Reading the interface of a minibinder for a hemerythrin family protein

The surface this binder covers belongs to a hemerythrin family protein from Bacillota. It is mostly helical, with a largely nonpolar stretch formed by the target's Ala110, Met113, Thr114, Ile117 and Met118, and with charged residues that include Lys3, Lys5, Glu107, Arg111 and Arg122. The binder has 63 residues and three helices.

Target sequence: MWKEKYRIGVNLIDDQHQELFKRLSGFIQIVQNNISWEDKLEEIKSTLDFLEEYVIFHFNDEENYMREINYPDYESHKQIHENFTNEINDYIVLFETAGFTEDKMKELNARLMTWLIMHIGRMDQEIGKYAKEKGGY

Starting binder sequence: DELRELVEDFVEMAKDINPNPDPGFESRLYDLLGAQIRLEAGDYSPENRKAYREALDYVMKQF

The two are predicted to dock like this:
């Protein structure tokens, strides 16, 4: 869930971070619920696509902002974004070609949750800190 | 310190999903996030890769 301590002080990015937590929460709840496999798999697929689309959209906006303010660690931050996007895509490809097992769905839940908390709660804070130091916001 | 805060956030968020996680869940989250940080810093030793996989396998079962 969103916490105010995750706010970095950049309105566009903060709004998008709140949406990311909402979409992640929705995905996790679908994986955890007790609905038939047939309905659950279709809903999981739809919700994962919905989450991934927003992740990519958000990364593009965040990267644009980092370029706008001449963020010194832009390249390393972008690489972390690319690595995560590739990982999500690998899960989606696996799902489309072989289907998800329960274990793989739970693995993806754990991975998404740990990544989002570490990225927003630690790495993105440095963007906000830099922007404040430069008077950009 | 920094890792502690992230683990605390994760535990709180996980309670919204599973209010009764197994004992040791928090300890395994420390293991997972620590191993992930070490991987990002370039520690690809067999010990660290094993630590990462084992912790991830444990954490995923709480969901």
């Amino acid at each position: 869930m969103w916490k105010e301590k995750y706010r970095i002080g950049v309105n566009l990015i903060d709004d998008q971070h709140q949406e990311l937590f909402k979409r992640l929460s929705g995905f996790i709840q679908i994986v955890q619920n007790n609905i038939s496999w047939e309905d659950k798999l279709e809903e999981i697929k739809s919700t994962l696509d919905f989450l991934e689309e927003y992740v990519i959209f958000h990364f593009n906006d965040e990267e644009n902002y980092m370029r706008e303010i001449n963020y010194p660690d832009y390249e390393s931050h972008k690489q972390i974004h690319e690595n995560f996007t590739n990982e999500i895509n690998d899960y989606i490809v696996l799902f489309e070609t072989a289907g998800f097992t329960e274990d793989k769905m739970k693995e993806l839940n754990a991975r998404l949750m740990t990544w989002l908390i570490m990225h927003i709660g630690r790495m993105d804070q440095e963007i906000g800190k830099y922007a404040k130091e430069k008077g950009g916001y | 310190d920094e890792l502690r805060e992230l683990v605390e956030d994760f535990v709180e968020m996980a309670k919204d999903i599973n209010p009764n996680p197994d004992p040791g869940f928090e300890s395994r989250l420390y293991d997972l996030l620590g191993a992930q940080i070490r991987l990002e810093a370039g520690d690809y030793s067999p010990e660290n890769r094993k630590a990462y996989r084992e912790a991830l396998d444990y954490v995923m079962k709480q969901f």

Every structure and every effect on binding described here is computed, and none is measured. Changes are always in the binder, and each mutant is made from the best design so far and compared with it.

Problem: What does M13A do to binding?

Solution: It leaves predicted binding about unchanged. The binder's Met13 rests against target Met1, Met113 and Ile117, while alanine reaches only Met1. The longer side chain apparently adds little in this setting, and the starting design stays.

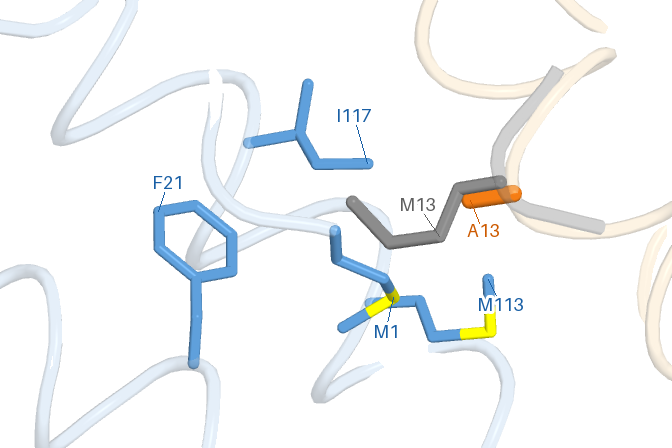
M13A beside target Met1, Phe21, Met113 and Ile117, with the old side chain in gray, the new one in orange and the target's residues in blue. Throughout, dashed lines are the polar contacts of just the one model drawn; the description keeps to bonds found in a majority of the models.

Problem: Suppose we introduce I17Y and E40D. What happens to binding?

Solution: Predicted binding increases, and both changes are carried forward. Tyrosine keeps isoleucine's contacts with target Ile28 and Gln32, adds Gln29 and Met113, and hydrogen bonds to Ser25. The shorter Asp40 gives up a salt bridge to target Arg122 and lies against Ile80. The ring's wider reach may explain the gain, but neither change is tested alone.

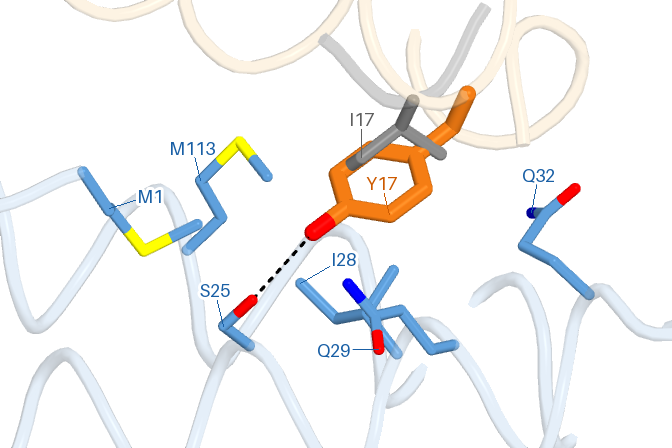
I17Y with target Ser25, Ile28, Gln29, Gln32 and Met113.

Problem: How would you rate E5Q with L6I: helps, hurts or neutral?

Solution: The pair is predicted to hurt and is dropped. Binder position 5 only grazes target Lys5 either way. Leu6, however, fits against target Ile117, Gly121 and Arg122, which isoleucine merely brushes. The two side chains are the same size, so branching closer to the backbone may spoil the fit.

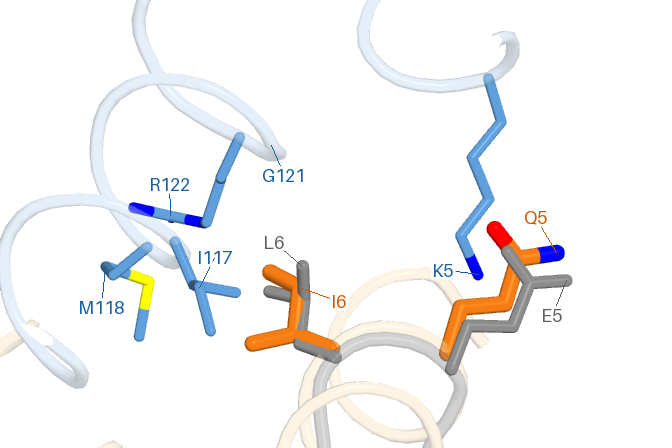
L6I and E5Q with target Lys5, Ile117, Met118, Gly121 and Arg122.

Problem: What do E2Y and M60N do to binding?

Solution: They impair predicted binding, and neither is kept. Beforehand, Glu2 hardly reaches target Arg122, while Met60 lies along target Asp103 and Glu107. The mutant cannot be placed reliably on the target, so there are no new contacts to explain the loss.

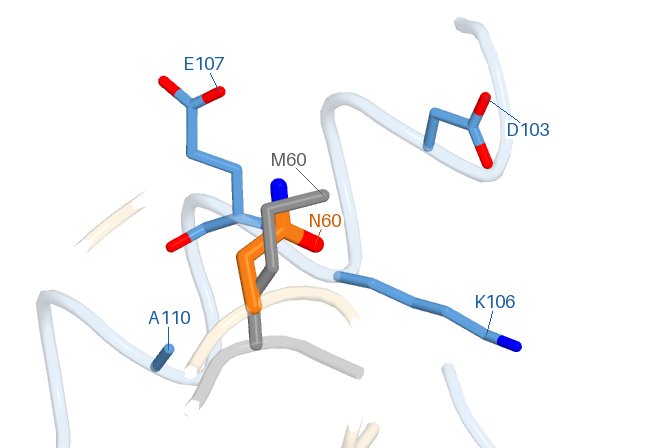
M60N with target Asp103, Lys106, Glu107 and Ala110.

Problem: If we introduce L56K, what happens to binding?

Solution: Modelled binding decreases, so leucine stays. Leu56 covers the methyl group of target Ala110, whereas lysine only skims Glu107. An opposite charge nearby does not guarantee a salt bridge, and here it seems a poor exchange for a nonpolar contact.

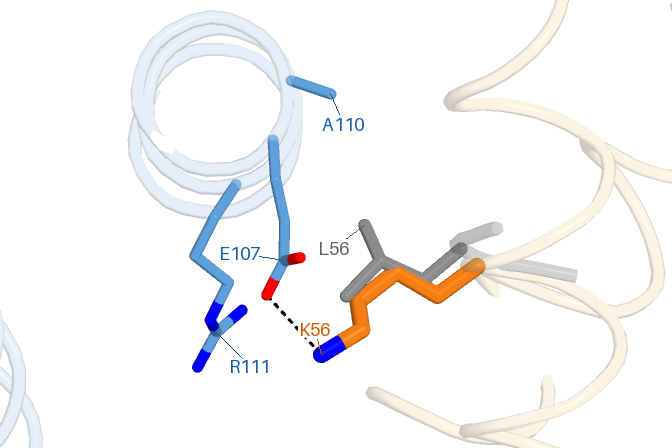
L56K with target Glu107, Ala110 and Arg111.

Problem: Is E5D with F63Y helpful, harmful or neutral?

Solution: It is harmful in the prediction and is set aside. Glu5 has little contact with the target, but Phe63 nestles among target Lys106, Asn109, Ala110 and Met113. An added hydroxyl may be hard to accommodate there, and aspartate tends to weaken helices. Without a dependable model of the complex, both ideas remain guesses.

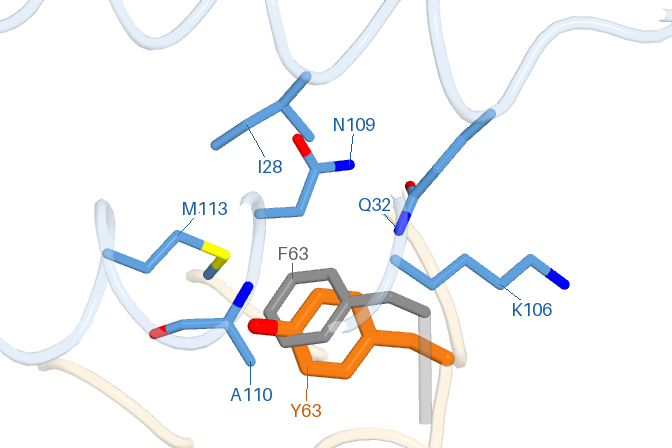
F63Y with target Gln32, Lys106, Asn109, Ala110 and Met113.

Problem: What effect do D16M and Y52F have on binding?

Solution: They enhance predicted binding, and both join the best design so far. Asp16 has no lasting partner, while methionine reaches target Met1. Phe52 loses tyrosine's hydrogen bond to target Arg111 and leans against that residue instead. Each change offers a more nonpolar contact, and either could be responsible.

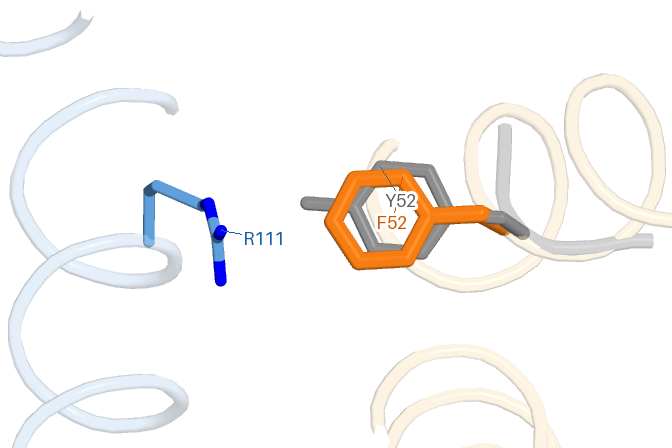
Y52F with target Arg111.

Problem: Suppose we make F63H. Where does binding go?

Solution: Predicted binding falls sharply, and the change is discarded. Phe63 contacts target Gln32, Ala110 and Met113, but the histidine mutant has no trustworthy bound arrangement. A polar ring plausibly suits the alanine and methionine poorly, which would also fit the tyrosine mutant.

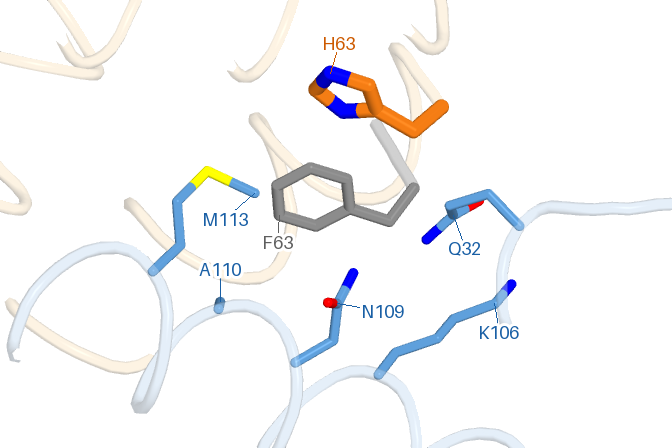
F63H with target Gln32, Ala110 and Met113.

Problem: How would you rate D1S with F63L?

Solution: The pair is predicted to help greatly, and both changes are kept. Binder position 1 has no steady contact before or after. Leu63 retains target Ala110 and Met113 but lets go of Gln32, backbone hydrogen bond included. Elsewhere, binder Glu2 gains a salt bridge to target Arg122, and binder Leu6 picks up Met118 and Arg122. Position 63 seems to need nonpolar character more than a ring, though the credit cannot be divided.

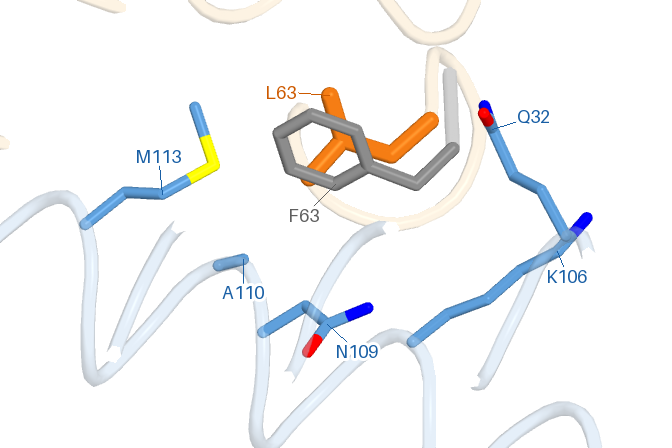
F63L with target Gln32, Ala110 and Met113.

Problem: What do D9L and I37E do to binding?

Solution: They impair computed binding and are left behind. Asp9 touches target Lys3, forms a salt bridge with Lys5 and hydrogen bonds to Tyr6. Leucine replaces this network with simple contact against Tyr6 and Ile117. At binder position 37, glutamate trades isoleucine's packing against target Met118 and Arg122 for a salt bridge to Arg122, which apparently cannot cover the combined losses.

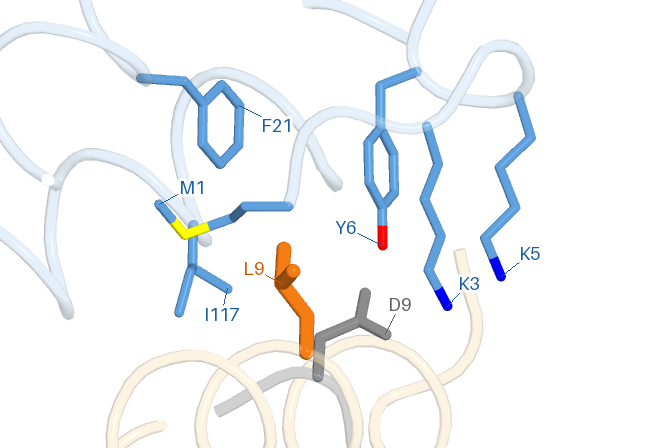
D9L with target Lys3, Lys5, Tyr6 and Ile117.

Problem: If we introduce D40I and M60H, what happens to binding?

Solution: Predicted binding decreases a great deal, so neither stays. Ile40 keeps aspartate's contact with target Met123 but swaps Ile80 for Met118, and binder Tyr44 loses its hydrogen bond to target Asn83. His60 still meets target Lys106 and Glu107 and now hydrogen bonds to Asp103. These modest shifts do not readily explain so large a drop.

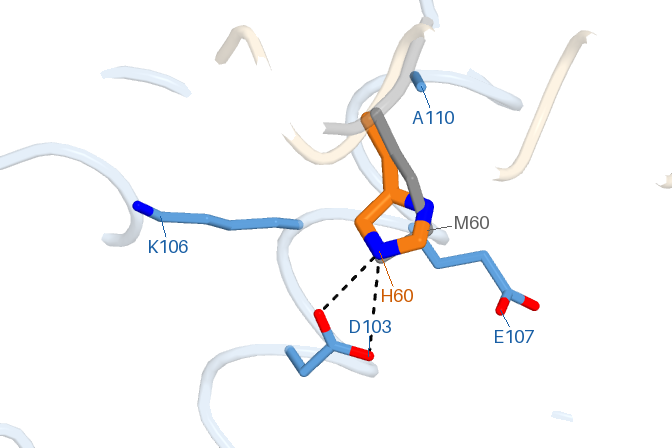
M60H with target Asp103, Lys106, Glu107 and Ala110.

Problem: Does L29A help, hurt or make no difference?

Solution: It helps predicted binding and is carried forward. Neither leucine nor alanine here keeps a steady hold on the target. However, binder Tyr17 gains a backbone hydrogen bond to target Gln32, and binder Leu56 reaches target Arg111. The effect is presumably indirect, perhaps through the way the binder's helices settle together.

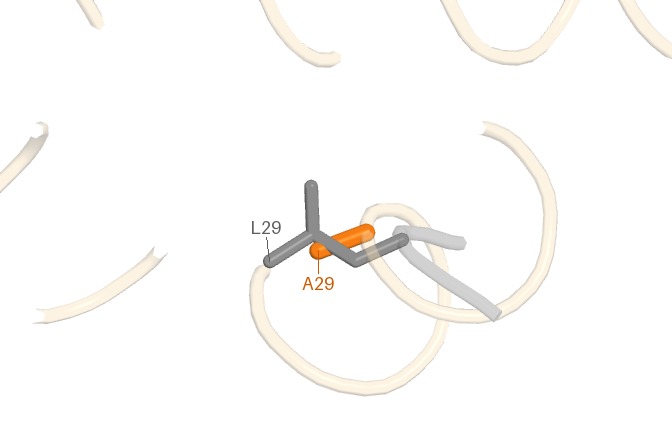
L29A, with no target residue close enough to be drawn.

Problem: What effect do E5N and M60L have on binding?

Solution: They weaken modelled binding and are dropped. Binder position 5 stays at the fringe of target Lys5. Leu60 keeps target Lys106 and Glu107 but loses Asp103, and binder Tyr17 loses its bond to target Gln32. Methionine's length and flexibility may matter, although asparagine could also unsettle the first helix.

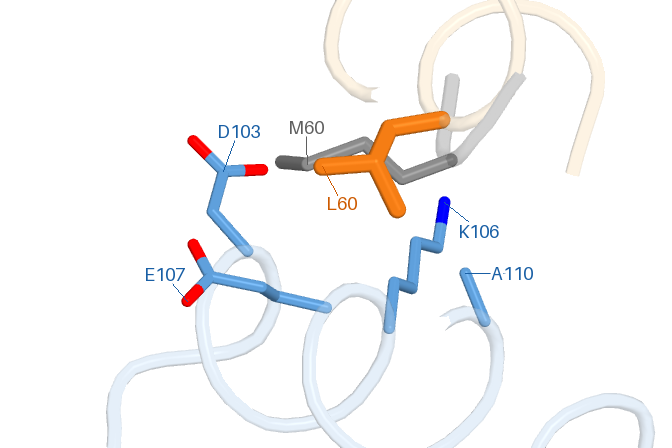
M60L with target Asp103, Lys106, Glu107 and Ala110.

Problem: Suppose we combine F10I with I37E. What happens to binding?

Solution: Predicted binding drops steeply, and the mutant is set aside. Phe10 spans target Met113, Thr114 and Ile117, while isoleucine misses Met113. Glu37 keeps target Met118 and forms a salt bridge with Arg122. Binder Met13 and Met16 also lose target Phe21 and Met1, respectively. The ring may help seat the first helix, but I37E appears in an earlier weaker mutant too and may share the blame.

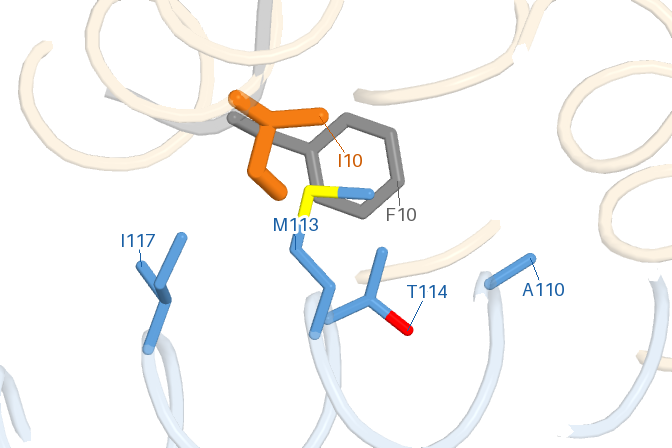
F10I with target Ala110, Met113, Thr114 and Ile117.

Problem: How would you rate D9E with L56Y: helps, hurts or neutral?

Solution: The pair is predicted to hurt badly and is not kept. It alters both Asp9's polar links to target Lys5 and Tyr6 and Leu56's fit against target Ala110 and Arg111. Larger side chains may not fit these places, but the mutant's position on the target is too uncertain to tell.

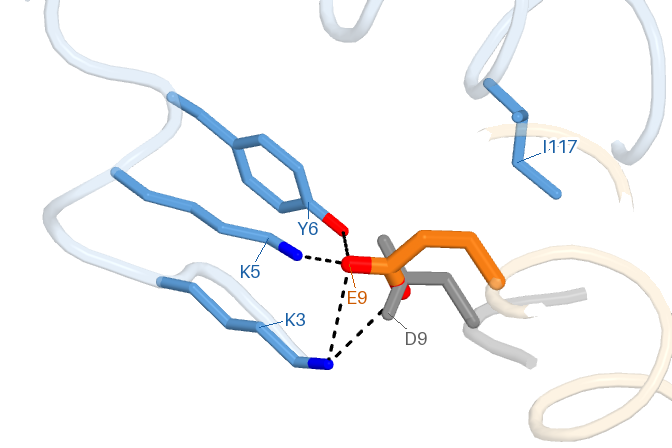
D9E with target Lys3, Lys5, Tyr6 and Ile117.

Problem: What do E2Q and L6W do to binding?

Solution: They leave predicted binding much the same, so the best design so far stands. Gln2 loses glutamate's faint contact with the target. Trp6 covers target Ile117, Met118 and Arg122 as leucine does, and hydrogen bonds to the backbone of Gly121. There seems to be room for a large ring, with no clear reward for it.

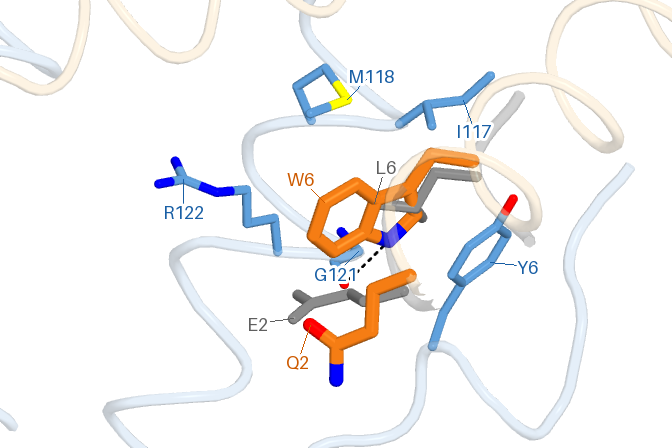
L6W and E2Q with target Tyr6, Ile117, Met118, Gly121 and Arg122.

Problem: If we introduce M13L and D40M, where does binding go?

Solution: Computed binding decreases greatly, and both are discarded. By now Met13 touches target Met1, Phe21, Leu24, Ile28, Met113 and Ile117, of which leucine retains only Met113. That wider reach could explain why replacing it seems costly here when alanine is tolerated in the starting design. Yet Met40 may contribute: although it adds target Met118 to Ile80 and Met123, it removes the aspartate, as the much weaker mutant with D40I does.

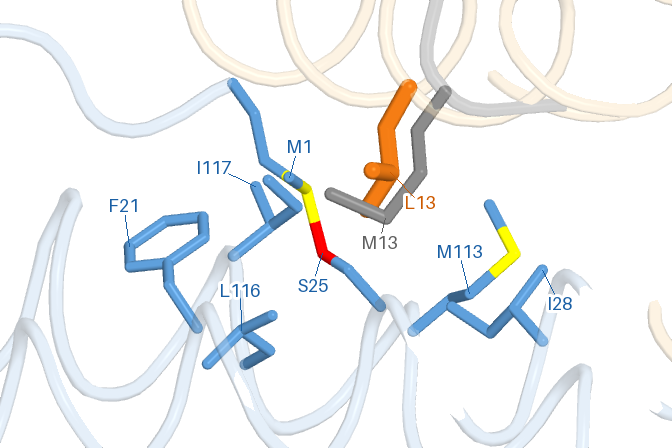
M13L with target Met1, Phe21, Ile28, Met113 and Ile117.

Problem: Is Y17I with I37M helpful, harmful or neutral?

Solution: It is predicted to help, and both changes are kept. Ile17 holds target Ile28 and Val31 but gives up Gln32. Met37 meets target Met118 and Arg122 just as isoleucine does, and binder Leu3 now reaches Met118 too. Flexible methionine may fit this surface more closely, but the contacts do not settle which change matters.

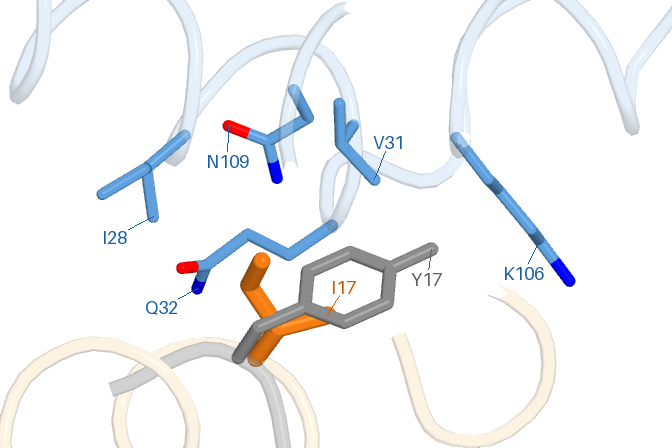
Y17I with target Ile28, Val31 and Gln32.

That mutant is the best design overall, with a confidently modelled interface and far better predicted binding than the start. It carries D1S, D16M, L29A, I37M, E40D, Y52F and F63L, and position 17 is isoleucine once again.

Final binder sequence: SELRELVEDFVEMAKMINPNPDPGFESRAYDLLGAQMRLDAGDYSPENRKAFREALDYVMKQL

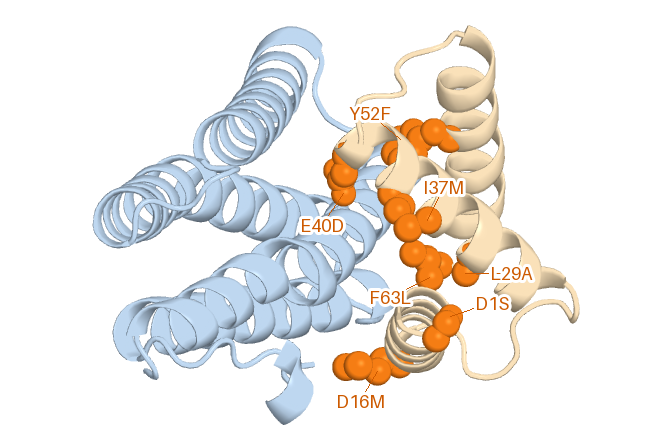
The whole final complex, with the target in pale blue, the binder in pale orange and the side chains that differ from the start as orange spheres.

What, then, does this target want? The predictions favor a broad nonpolar face. Binder Leu6, Phe10, Leu33 and Met37 cover the target helix from Met113 to Arg122, while binder Met13, Met16 and Ile17 gather around target Met1 and Ile28. Leucines at binder positions 56 and 63 meet target Ala110, Phe52 lies against target Arg111, and a flexible Met60 stretches along target Asp103, Lys106 and Glu107.

Around that face, the favored design keeps short acidic side chains at binder positions 9 and 40, with Asp9 linked to target Lys5 and Tyr6. Binder Glu12, Gln36, Tyr44 and Arg53 make polar links to target Lys3, Arg111, Asn83 and Glu107, respectively, though no mutant tests them.

The predictions argue most directly against lysine at binder position 56 and histidine at 63. With less certainty, because the changes come in pairs, they discourage isoleucine at 6 or 10, leucine at 13, glutamate at 37, nonpolar residues at 40, and replacing Asp9 or Met60. On the whole they favor side chains whose shape and reach match the surface, and an extra hydrogen bond or salt bridge is no assurance of better predicted binding.